Edits to a minibinder against a Pelagibacter 8-oxo-dGTP diphosphatase

The target is 8-oxo-dGTP diphosphatase, or possibly one domain of it, from an unclassified Candidatus Pelagibacter.

Target sequence: MRVGAVAVIFDREGRVLIALRPKEDRWMPAKWALIGGKLNDGESPIQAVIREVEEETTLKIKNPTEFYISKNGEVVYFFTRDYEGNVTLDFEHDDHAWVYPENLTNYDIVPGLIDVVNRAQEVSRMYA

Starting binder sequence: MSFEEEFDEFWELYNELKEKYPGLSFAEVFRILAEENKDKPNLLEKAIKFREDILAEGGAEADEPEFQELIDAIDERIEELEKQQ

Here is the predicted structure of the unmutated complex.
Amino acid sequence: MRVGAVAVIFDREGRVLIALRPKEDRWMPAKWALIGGKLNDGESPIQAVIREVEEETTLKIKNPTEFYISKNGEVVYFFTRDYEGNVTLDFEHDDHAWVYPENLTNYDIVPGLIDVVNRAQEVSRMYA
Amino acid sequence: MSFEEEFDEFWELYNELKEKYPGLSFAEVFRILAEENKDKPNLLEKAIKFREDILAEGGAEADEPEFQELIDAIDERIEELEKQQ
């Protein structure tokens, strides 16, 4: 049932990590997106999101919190403020940025990204 | 030709069709792609893997109407192909 997992990663200042899809990407090339990917066989969404973040950015996220599931039930969304390391991108991204959520409209972002980040902020404030 | 080479060509054709028909929706382009590939081997397997790639790439956009329309078009075609087996 679950196919994908996505991470909203906040730094100490409350900026969110976004990454630029390469110009050669097959889907929505050259747009800024959240970090995530497909579940491997037998993998839980939380295992997948931890693995995908480390593979794509070298960050080791800690204690990600599930906050949303897509309407069709196939994509699971996590947020965290707790990570180790610095961003080093793999071949799947051309650039990265830490962006205050109110400034996301300054980037050519994939549709739905702001809504996902806003949901993460709302939930994180209730539990903080 | 390997499945992976066939699948890579499937993606290339999708994006070529998007460029050729810039006014069509993602779903409409997929329907053309599937029709052009109806007599090629492994169309069912390619459609399933294409669906998986789109969902994995489309994390933040999963609830967007144009994205949902694409997934629905792919599912419709998968159902048709499964009935033919």

All structures and binding outcomes here are computed predictions, not measurements.

The first mutant changes the binder from R to H at position 51 and A to F at position 60. In the starting design, which serves as the reference, helical R51 forms a salt bridge with target E74 and loop residue A60 touches target L113. The mutant is a far poorer predicted binder. No reliable complex emerges, so a lost charge pair and an oversized ring are only possible causes.

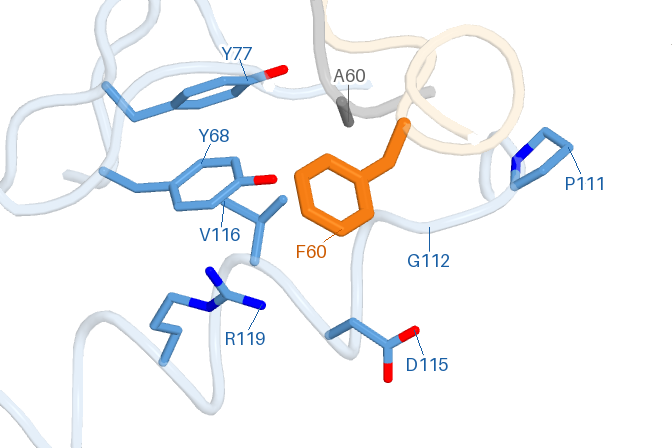
A to F at position 60 near target Y77, P111 and V116, with the old side chain gray, the new one orange and target residues blue. Dashes in these pictures mark polar contacts in a single prediction; the text goes by what most predictions agree on, which may be fewer bonds.

The next edits are E to Y at position 57 and G to P at position 59. E57 ends up against target W27, close to the like charge of D25, and makes a backbone hydrogen bond to R21; G59 makes one to target Y77. The pair is computed to be highly unfavorable. The binder's placement is uncertain, though proline may distort the loop that leaves helix 3.

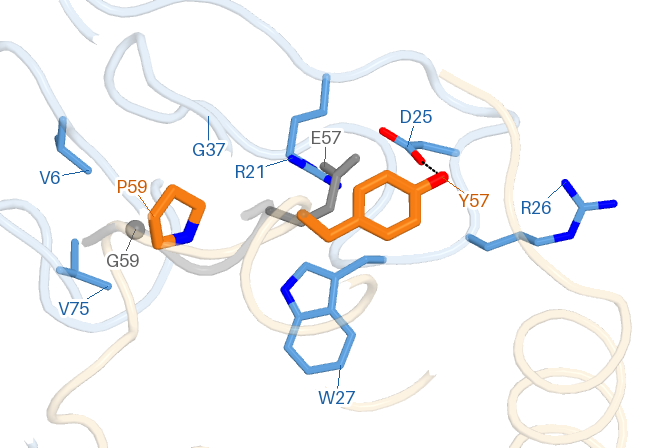
E to Y at position 57 and G to P at position 59, with target R21, D25, W27 and V75.

E to S at position 64 is combined with F to D at position 67. E64 lies on target P111 and G112 near D115, and F67, in helix 4, rests on target W27. These edits are predicted to destabilize the complex greatly. S64 keeps only P111, D67 scarcely reaches the target, and binder E61 loses its bonds to target R21 and W27. A carboxylate is probably a poor replacement for a ring against tryptophan.

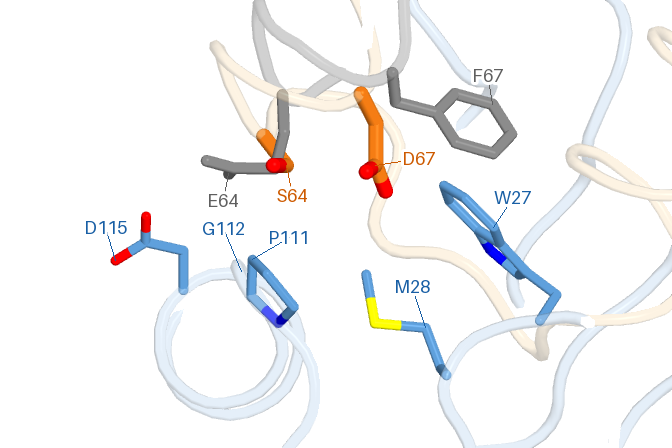
E to S at position 64 and F to D at position 67, with target W27, M28 and P111.

Two loop edits follow, G to M at position 59 and E to Y at position 61. G59 bonds to target Y77, while E61 pairs with target R21, hydrogen bonds to W27 and the P111 backbone, and touches V110. The result is a much poorer predicted binder. M59 gains contacts including target V6, G37 and V75, and Y61 keeps the W27 bond but loses R21 and P111. Binder N15 and E57 also lose hydrogen bonds, suggesting that the added bulk shifts the binder.

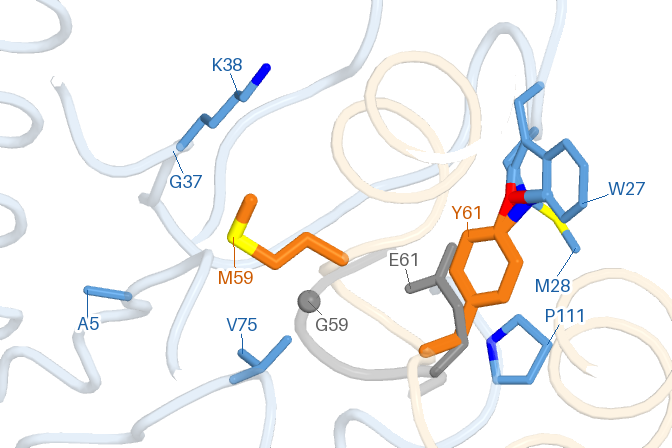
G to M at position 59 and E to Y at position 61, with target W27, M28, G37 and V75.

Another mutant carries D to E at position 8 and E to M at position 61. D8, in helix 1, forms a salt bridge with target R26, and E61 bonds to target R21, W27 and P111. The combination is computed to be unfavorable. E8 touches R26 without pairing, and M61 fits against target W27, M28, V110 and P111 without hydrogen bonding. Nonpolar contact seems not to repay the lost polar bonds.

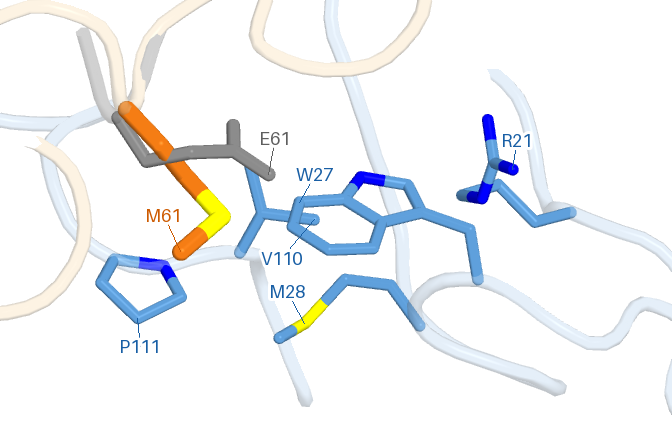
E to M at position 61, with target R21, W27, M28 and P111.

D to T at position 53 comes with E to N at position 66. D53 only grazes target R26 and K38, and E66 has no lasting target contact. This mutant is a poorer predicted binder. T53 settles against R26 while N66 stays clear. Binder D8 and N15 lose their bonds to R26, so the cost may lie in rearrangement around that arginine.

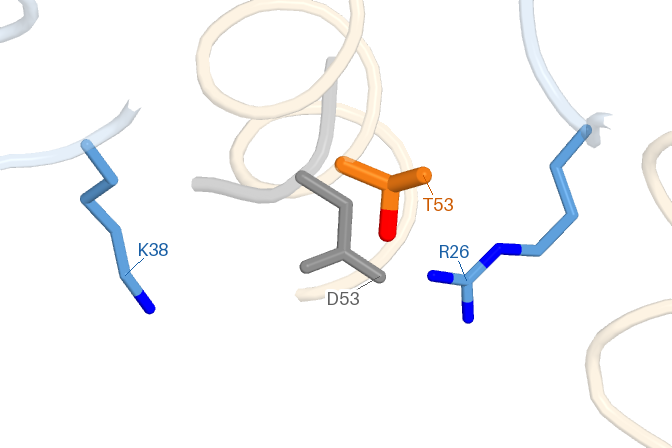
D to T at position 53, with target R26 and K38.

Y to I at position 14 is tested alongside E to Y at position 52. Y14 brushes target W27, and E52 forms a salt bridge with target K38. The edits are predicted to destabilize the complex. I14 makes no lasting contact, and Y52 lies against target V3 and K38. Losing the charge pair is a plausible cause, although the bond from binder N15 to target R26 also disappears.

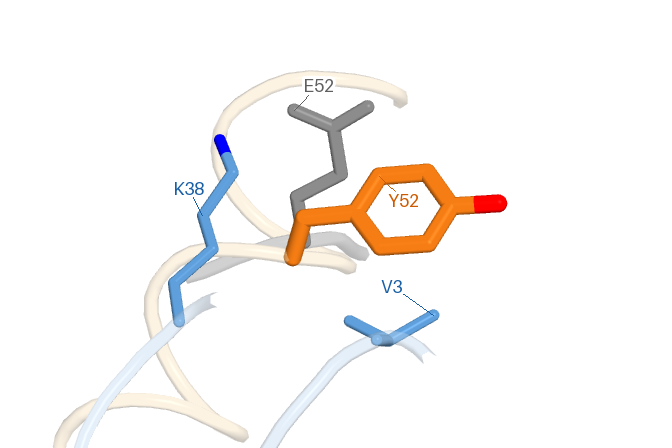
E to Y at position 52, with target V3 and K38.

The next pair is E to W at position 52 and D to Q at position 63. E52 pairs with target K38, while D63 hydrogen bonds to target Y68 and the K71 backbone and touches S70. The change is computed to be unfavorable. W52 covers target V3 and K38 without a salt bridge, and Q63 swaps its bonds for one to the target G112 backbone. The original acids probably match their partners better.

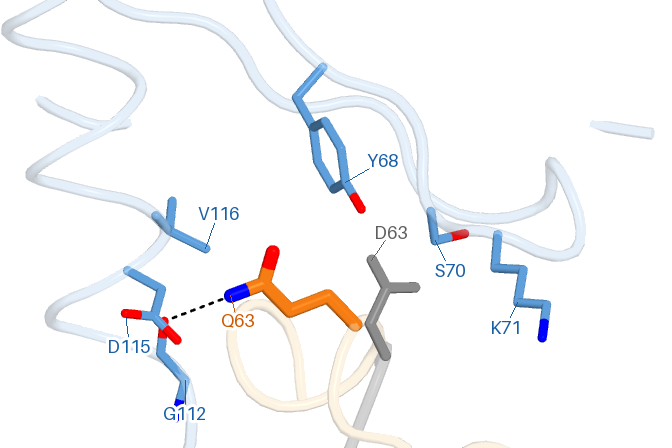
D to Q at position 63, with target Y68, K71, G112 and V116.

E to K at position 57 is joined by E to Q at position 61. E57 sits on target W27 near acidic D25, with a backbone bond to R21; E61 bonds to target R21, W27 and P111. The mutant is a better predicted binder and becomes the reference. K57 forms a salt bridge with D25, despite lying near positive R21. Q61 gives up the bonds to R21 and P111 but keeps the one to W27 and adds contact with target M28. Turning repulsion into attraction at D25 may help, but neither edit is tested alone.

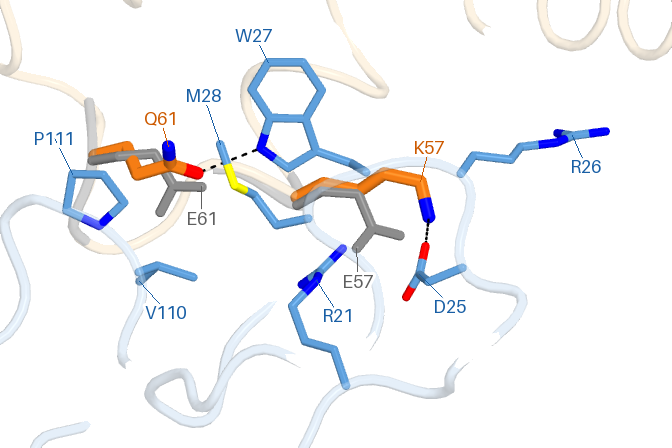
E to K at position 57 and E to Q at position 61, with target R21, D25, W27 and M28.

On this reference, the edits are G to K at position 58 and E to S at position 64. G58, at the end of helix 3, hardly meets target W27, and E64 lies on target P111 and G112. Together they are computed to be strongly unfavorable. No dependable binding arrangement is found, leaving the cause open; the tight turn may need glycine.

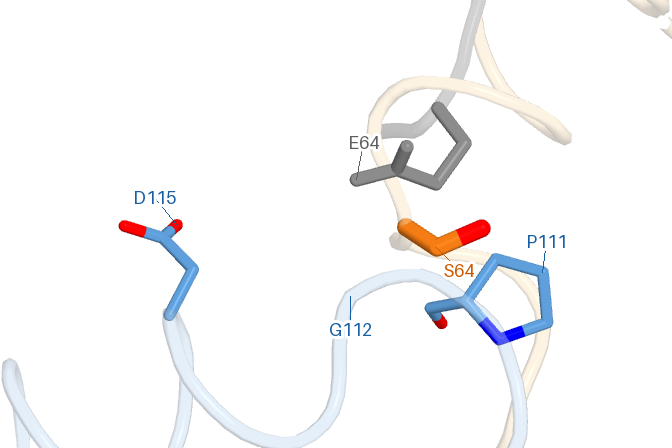
E to S at position 64, with target P111, G112 and D115.

Y to F at position 14 accompanies A to G at position 60. Y14 is in light contact with target W27, and A60 touches target L113. The mutant is a far poorer predicted binder. F14 gains firmer contact with W27, but G60 only skims the surrounding target residues, and binder G59 loses its bond to target Y77. Removing the methyl group probably leaves a gap and loosens the loop.

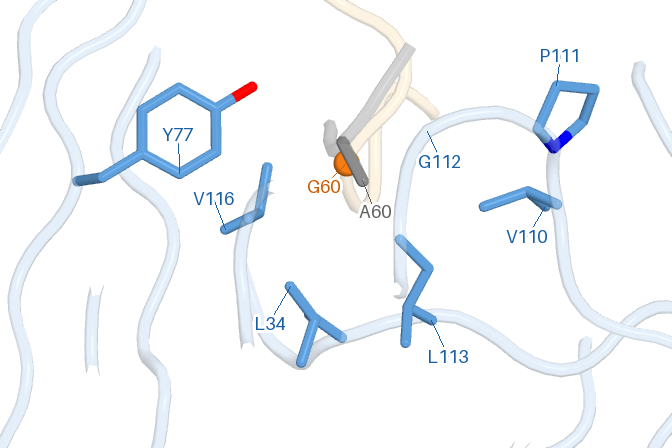
A to G at position 60, with target L34, Y77, V110 and L113.

The following mutant has A to V at position 60 and Q to V at position 68. A60 contacts target L113, while Q68, in helix 4, just reaches target K71. The pair is predicted to stabilize the complex, and both edits join the reference. V60 nestles among target L34, V110, G112 and L113, and binder K57 gains a backbone bond to target R21. V68 makes no lasting contact, so better filling of the nonpolar pocket is the likelier explanation, though it is not isolated.

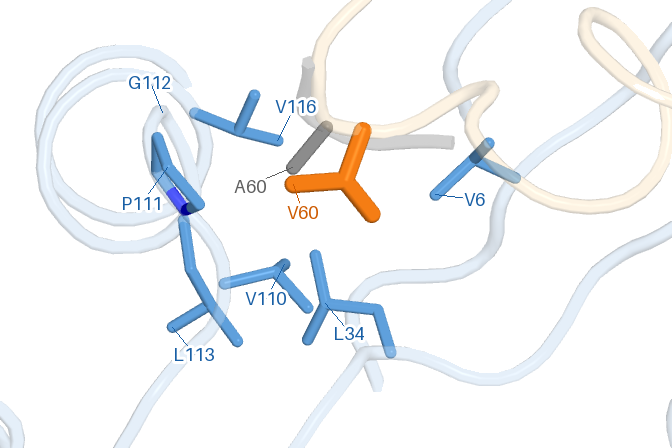
A to V at position 60, with target L34, V110, G112 and L113.

D to K at position 63 is made with E to D at position 64. D63 bonds to target Y68 and K71, and E64 rests on target P111 and G112. This is a much poorer predicted binder. The complex cannot be modelled with confidence, but lysine would be expected to forfeit the aspartate's bonds and bring positive charge near K71.

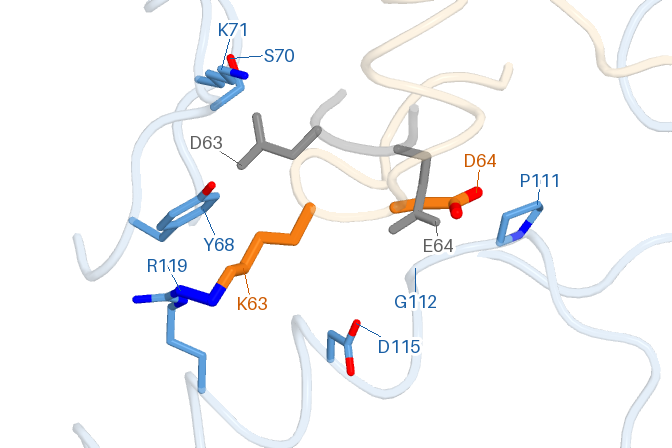
D to K at position 63 and E to D at position 64, with target Y68, K71, P111 and D115.

Next come K to M at position 57 and E to K at position 64. K57 pairs with target D25, bonds to R21 and touches W27; E64 lies on target P111 and G112 near the like charge of D115. The edits are predicted to destabilize the complex severely. M57 retains only W27, and K64 forms a salt bridge with D115 but leaves G112. The new charge pair apparently cannot offset the losses, which include contact between binder I54 and target W27.

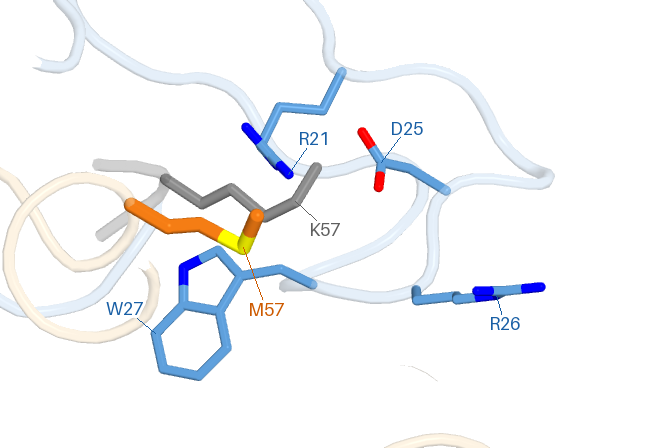
K to M at position 57, with target R21, D25 and W27.

F to M at position 26 is paired with V to L at position 60. F26, in helix 2, touches target W27 and M28, and V60 occupies the pocket by target L34 and L113. The combination is computed to be very unfavorable. M26 loses M28, while L60 trades target G112 and L113 for A33 and V116. Binder Q61 also loses its bond to W27, suggesting that leucine is too large and displaces the loop.

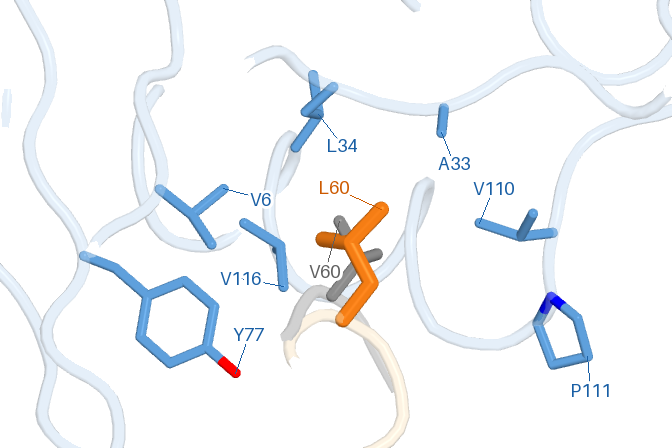
V to L at position 60, with target A33, L34, V110 and V116.

A further mutant combines L to F at position 55 with E to K at position 64. L55 touches target V3, and E64 contacts target P111 and G112 near D115. It is a poorer predicted binder. F55 adds target V75, and K64 keeps its contacts while pairing with D115. These gains do not explain the outcome; helix 3 may shift, since binder A56 leaves target K38 and K57 leaves target W27.

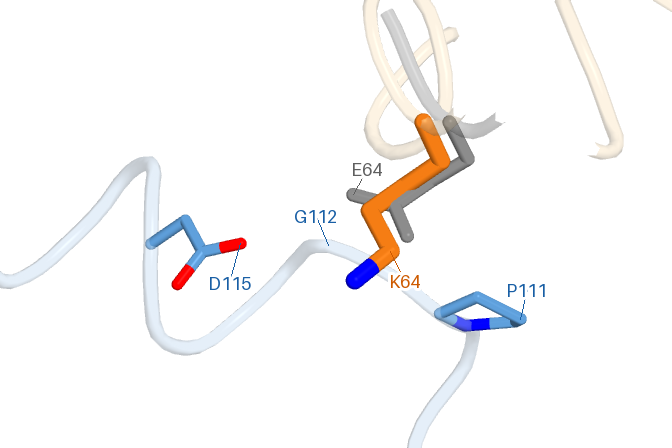
E to K at position 64, with target P111, G112 and D115.

D to E at position 53 is tried with G to A at position 59. D53 lies at the fringe of target R26, and G59 bonds to target Y77. Predicted binding is essentially unchanged, and the reference stays. E53 forms a salt bridge with R26, and A59 keeps its bond while touching target V75. Lost contacts from binder A56 to target K38 and from V60 to target G112 may cancel these gains.

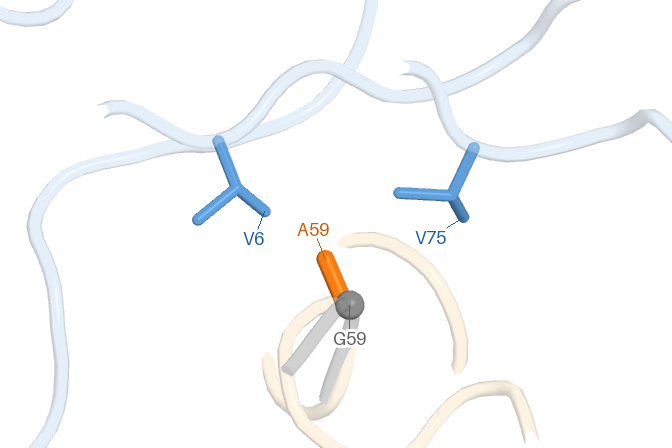
G to A at position 59, with target V6 and V75.

G to L at position 59 is combined with Q to T at position 61. G59 bonds to target Y77, and Q61 hydrogen bonds to target W27 while touching M28, V110 and P111. The pair is predicted to destabilize the complex greatly. L59 keeps its bond and presses against target V6, G37 and V75, but T61 loses W27. Threonine is probably too short, and leucine, like methionine at 59, may crowd the site.

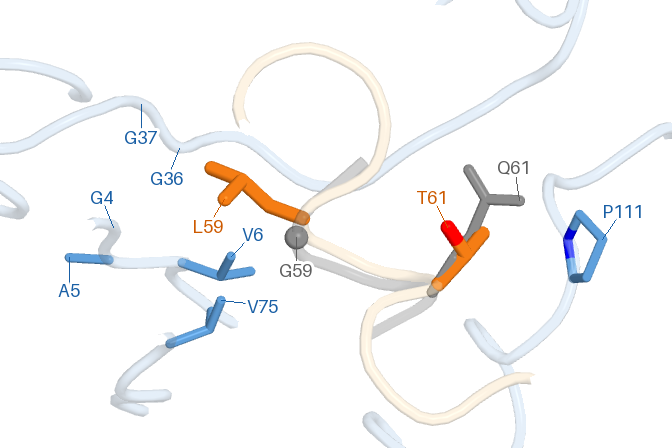
G to L at position 59 and Q to T at position 61, with target V6, G37, V75 and P111.

The best design is a far better predicted binder than the start, with a confidently modelled interface. It carries E to K at position 57, A to V at 60, E to Q at 61 and Q to V at 68.

Final binder sequence: MSFEEEFDEFWELYNELKEKYPGLSFAEVFRILAEENKDKPNLLEKAIKFREDILAKGGVQADEPEFVELIDAIDERIEELEKQQ

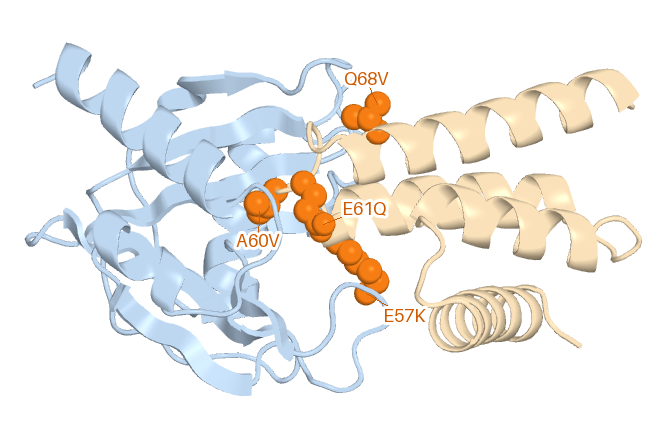
The final complex, with the target pale blue, the binder pale orange and the side chains that differ from the start as orange spheres.

Because every mutant has two edits, the preferences at single positions are inferred. The predictions favor a closely fitted binder loop: G or A at 59, valine at 60 in the pocket of target L34, V110 and L113, and glutamine at 61 hydrogen bonding to target W27. They favor keeping D63 for target Y68 and K71, and E64 against target P111 despite nearby D115. Along the binder's helices, they favor nonpolar side chains around target W27, notably F26 and F67, and complementary charges: D8 for target R26, R51 for target E74, E52 for target K38 and K57 for target D25.

The predictions argue against proline or large side chains at binder position 59, glycine or anything bulkier than valine at 60, aromatic residues at 52, and lysine at 58, 63 or 64. Extra contacts tend not to improve predicted binding when they come at the cost of existing polar bonds or the fit around target W27.